Fitting a Helical Minibinder to a Serine Hydrolase

A site built mostly from loops poses a mixed chemical problem. Exposed backbone groups and polar side chains need partners to replace the water they lose, while the nonpolar patches between them need covering. This serine hydrolase from Sphingomonadales presents such a surface, with several arginines besides, and the binder is a three-helix protein of 65 residues. All structures and effects described here are predictions from a structural model, plausible but untested by experiment.

Target sequence: MRFQAIFPTVLAPIALIASGCGGDDSPAPPPVQGPTPNPSPTPTPTPTPTTSVRFEPVIGAIEAYQDNDFAVLVGDGSGTIFTYTKGVFQLDQQRAIASASKWLTATTIMRLVDQGLLSLADNPQTYLTYWTSDAMDDRSRVTLEQLLSFTSGFNARPGSLGCVNTGASALQNCVRSIYDDGLDAVPGDTYSYGPEHMQIAAAMAEVATGKAYGDIFVEQISIPLGLSNASRFVSPSLTNPLASGGAASTAEDYALFLTKLLADEIVADRATLLADRTNSVAIEFRPQGASEFGDWHYALGAFVECDNPSFDADCADDRIYSSPGSFGWTPWIDLENGYWGLIARRGERNTARVAVELEQQLQPLIVAALAN

Starting binder: FKPQLEEVKKHYEEMKERGAEEEVLEEVKELIEQIEEAIEEEDDADDILDLVSHVFILYTDFLEQ

Each design is compared with its parent sequence, the best one found up to that point.

1. A38G removes a methyl group from the binder's second helix, where it rests against target R349. The mutation is predicted to be strongly unfavorable for binding and is dropped. G38 only grazes R349, although binder Q34 gains hydrogen bonds to that residue. In this background, lost packing and the flexibility of glycine may outweigh the new bonds.

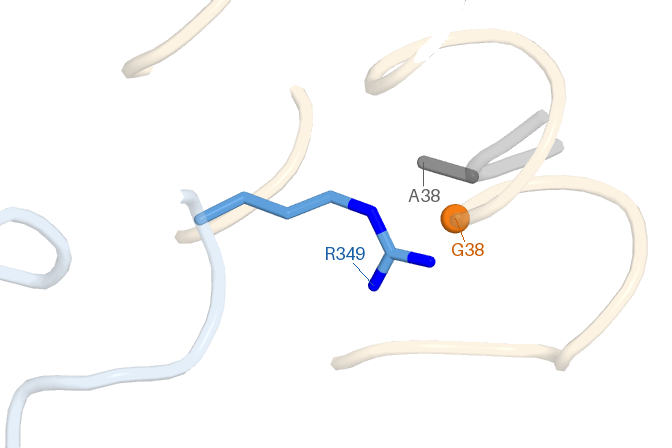
A38G beside target R349, with the old side chain in gray, the new one in orange and target residues in blue. Only one of the repeated predictions is pictured each time, with dashes for its possible hydrogen bonds; the discussion ignores those that don't recur across predictions.

2. P3T replaces a proline at the start of the first helix, in faint contact with target G162 and T166. One would expect this variant to bind much more weakly than the parent sequence, which is retained. No reliable bound arrangement emerges. Proline suits the first turn of a helix, so its value may lie in shaping the binder.

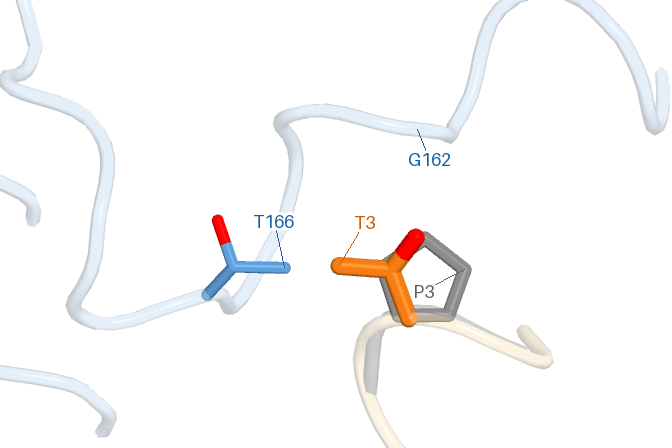
P3T, overlaid on the parent's pose, near target G162 and T166.

3. Q4Y+E41R+L49A+V52W alters all three helices. Binder Q4 hydrogen-bonds to the backbone of target L161 and V164, and E41 forms a salt bridge with target R349. Binder L49 lies against target N165 and P195, while V52 brushes N165. Put simply, the modelled binder sticks far less tightly, and the set is discarded. Its position on the target is uncertain. Placing arginine opposite arginine is one plausible cost, but no single mutation can be blamed.

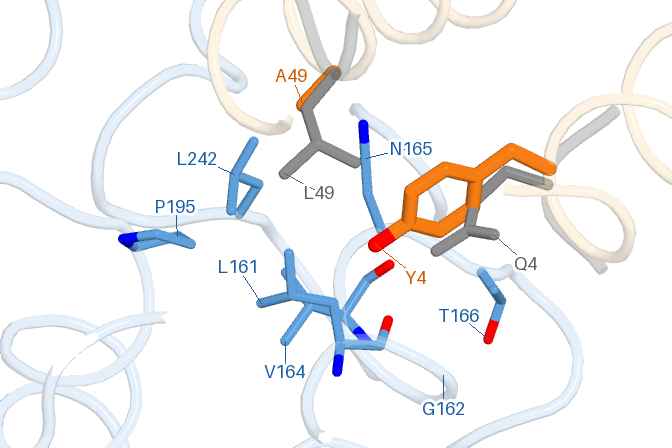
Q4Y and L49A, overlaid on the parent's pose, with target residues including L161, V164, N165 and P195.

4. Consider P3N+Q34D+D50V+I57F. Binder P3 and Q34 make only glancing contacts. In the third helix, D50 hydrogen-bonds to target S326 and meets A98 and F327, while binder I57 covers target A96 and A248. The combination severely hurts predicted binding and is set aside. The model cannot place this design with confidence. Valine cannot keep the side-chain hydrogen bond, and phenylalanine may crowd the two alanines, though these effects are not separated.

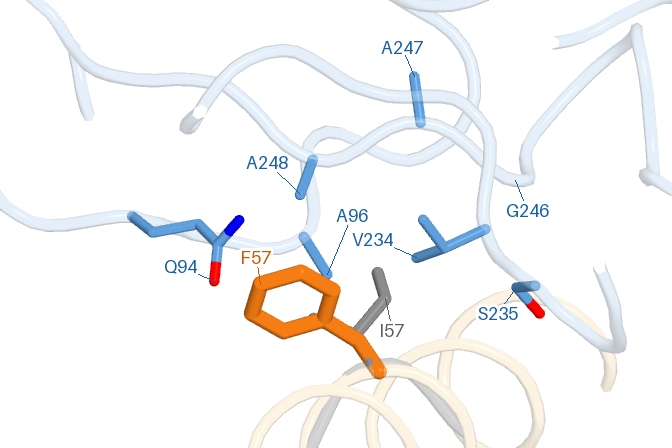
I57F, overlaid on the parent's pose, with target residues including A96, V234 and A248.

5. T60A shortens a third-helix residue that leans on target V234. The mutation is computed to be favorable for binding and joins the parent sequence. A60 has no persistent target contact, so the contacts do not explain the gain. Alanine favors a helix more than β-branched threonine does and may steady this segment.

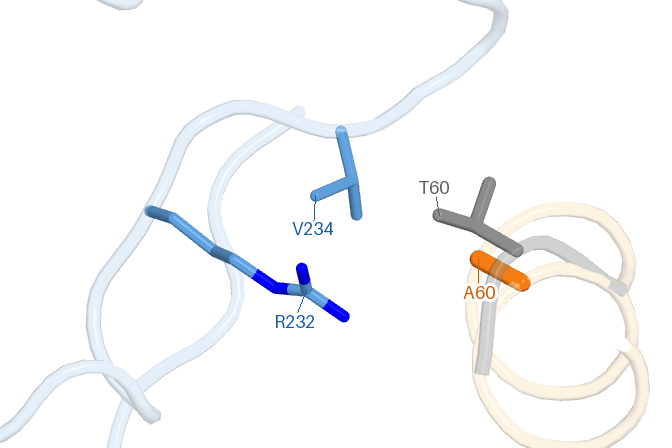
T60A with target R232 and V234.

6. L49I moves the branch point of a third-helix residue that touches target P195 and hydrogen-bonds through its backbone to target N165. The variant is expected to bind far more weakly than the parent sequence, so leucine stays. I49 keeps both contacts and adds packing against target N165 and L242, while binder Q4 trades its bond to the backbone of target V164 for one to G162. Branching close to the backbone may strain the helix or shift its seating despite the added contacts.

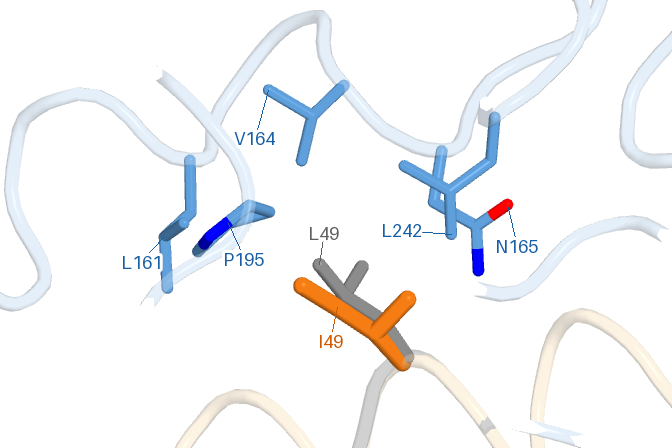
L49I among target L161, V164, N165, P195 and L242.

7. P3S puts a small polar residue in place of the proline that skims target G162 and T166. In plain terms, the binder is predicted to hold on much less tightly, and proline is kept. S3 retains only a faint contact with T166. So small a change at the interface again suggests a conformational role for the ring, consistent with the threonine and asparagine designs.

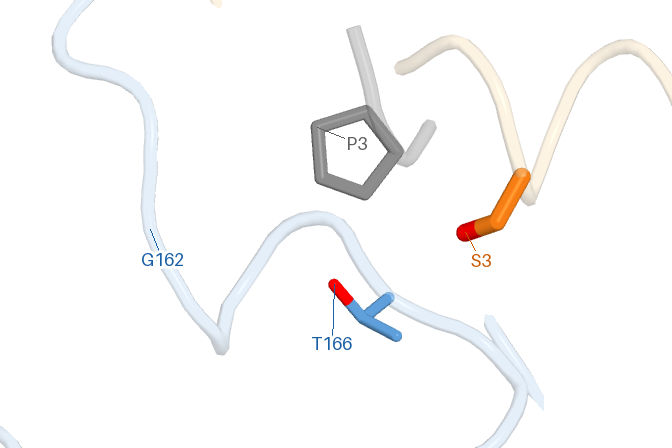
P3S near target G162 and T166.

8. Take F56N, which replaces a third-helix aromatic ring lying across target N165, S235 and P236. It helps predicted binding and is carried forward with T60A. N56 still nestles against S235 and P236 and now hydrogen-bonds to S235, while binder E7 gains a bond to the backbone of target A168. A compact amide probably suits this partly polar loop better than a large nonpolar ring.

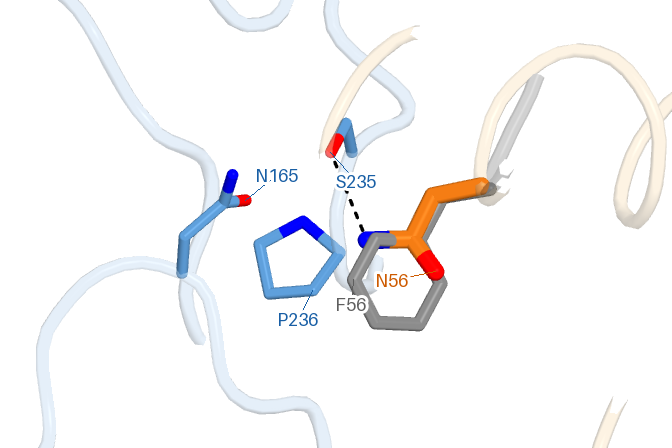
F56N against target N165, S235 and P236.

9. L63K introduces a charge near the end of the third helix, where leucine has no lasting contact with the target. The mutation is predicted to be roughly neutral for binding and is not adopted. K63 finds no steady partner either, so the position probably lies outside the interface.

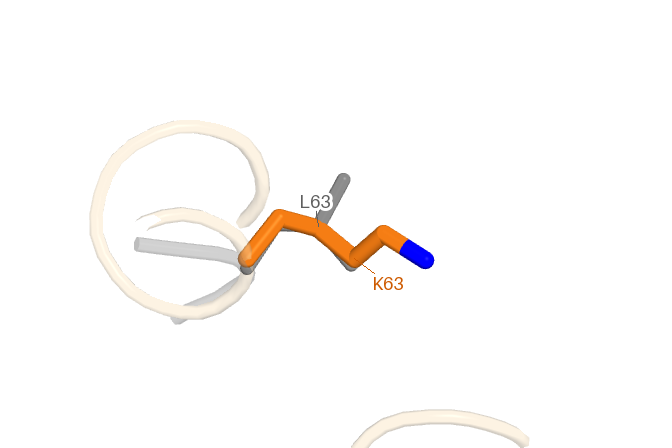
L63K, with no target residue close enough to be drawn.

10. S53A removes a third-helix hydroxyl that hydrogen-bonds to target N165 and S235. One would expect much weaker binding than with the parent sequence, which stands. No dependable pose is found, suggesting that these bonds help locate the helix in this particular sequence.

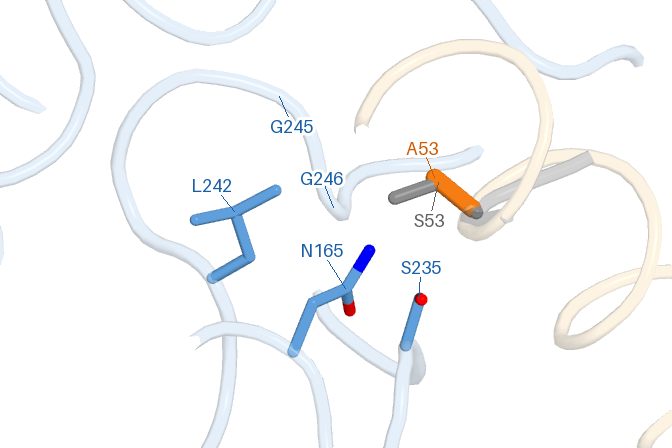
S53A, overlaid on the parent's pose, with target residues including N165 and S235.

11. A38G+E41D+D44P+S53A spans the second helix, the following loop and the third helix. Binder A38 grazes target R349, E41 pairs with that arginine, D44 rests on target F285, and S53 bonds to target N165 and S235. Simply stated, the computed grip becomes far looser, and the design is not kept. None of the new residues holds a steady target contact. Losing several anchors together may displace the binder, but their individual shares are unknown.

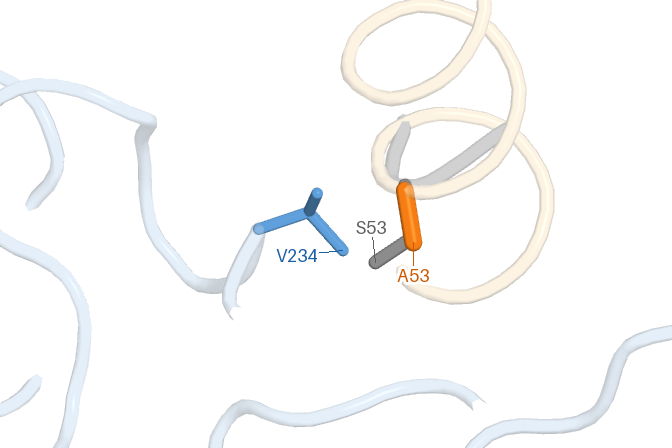
S53A near target V234, with the parent binder overlaid on the new pose.

12. Turn to E37T+S53Q+N56T+E64W. Binder E37 and E64 form salt bridges with target R349 and R232 respectively, and binder S53 and N56 both hydrogen-bond to target S235. The set greatly harms modelled binding, leaving the parent sequence in place. The bound geometry is unresolved. Removing two acids that face arginines could contribute, as could fitting glutamine into the space of a serine.

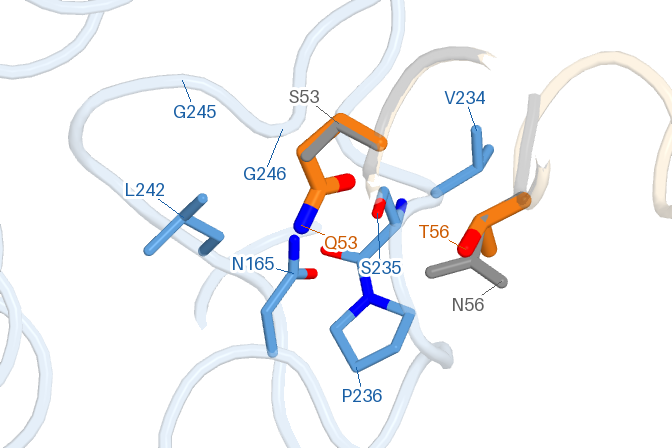
S53Q and N56T, overlaid on the parent's pose, with target residues including N165, S235 and P236.

13. D61N neutralizes a third-helix acid that just reaches target Q94. The mutation is computed to be about neutral for binding, and aspartate remains. N61 hydrogen-bonds to target Q94 and R232. These bonds may merely compensate for lost charge attraction to the arginine.

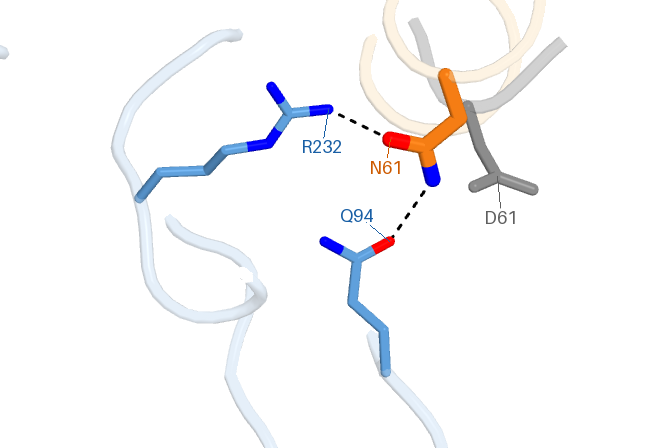
D61N with target Q94 and R232.

14. H11N+A38G+S53A+H54D reaches into each helix. Binder H11 has no stable target contact, A38 brushes target R349, S53 bonds to target N165 and S235, and H54 lies against target A96, F327 and R346. One would expect this variant to bind more tightly than the parent sequence, which it replaces. D54 keeps the contact with A96 and forms a salt bridge with R346. N11 and G38 contribute little direct contact, and A53 lightly meets target N165, L242, G245 and G246. Binder Q4, D46 and L49 gain packing, while E7, L49 and N56 lose hydrogen bonds. The new charge pair is an attractive explanation, but no design isolates it. A38G and S53A, each very damaging alone in the predictions, evidently depend on their context.

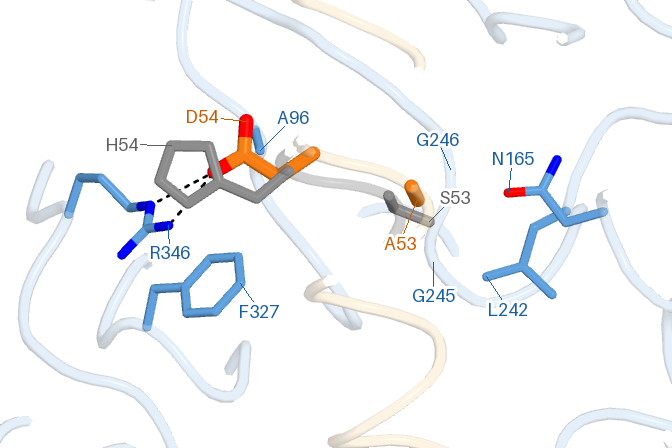
H54D and S53A with target residues including A96, N165, F327 and R346.

This last design is the best overall. It carries H11N+A38G+S53A+H54D+F56N+T60A, has a confidently modelled interface, and is predicted to bind far better than the starting binder.

Final binder: FKPQLEEVKKNYEEMKERGAEEEVLEEVKELIEQIEEGIEEEDDADDILDLVADVNILYADFLEQ

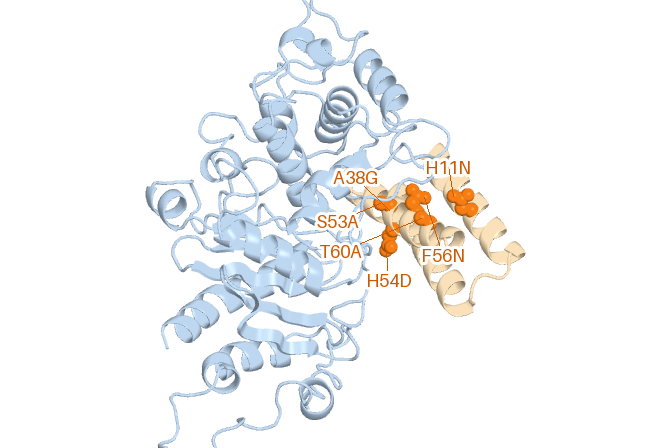
The whole final complex, with the target in pale blue, the binder in pale orange and side chains that differ from the start as orange spheres.

For this target, the predictions favor acidic side chains placed opposite its basic ones. Binder E37, E41 and D43 surround target R349, while D46 pairs with target K102, D54 with target R346, and D61 and E64 with target R232. Of these charges only D61 is changed alone, and an amide serves about as well there.

The third helix carries most of the interface. The favored arrangement has leucine at 49 against target V164, P195 and L242, aliphatic residues at 51 and 57 over target F327 and A96 respectively, and D50 bonded to target S326. Asparagine is preferred to phenylalanine at 56, and alanine to threonine at 60. On the first helix, the predictions favor keeping proline at 3, with the polar side chains of Q4 and E7 bonding to exposed target backbone.

The changes to avoid, on these predictions, are replacing binder P3, introducing isoleucine at 49, and making A38G or S53A alone. Combinations that strip acids from their arginine partners also fare poorly, and added contacts are not by themselves a sign of better predicted binding.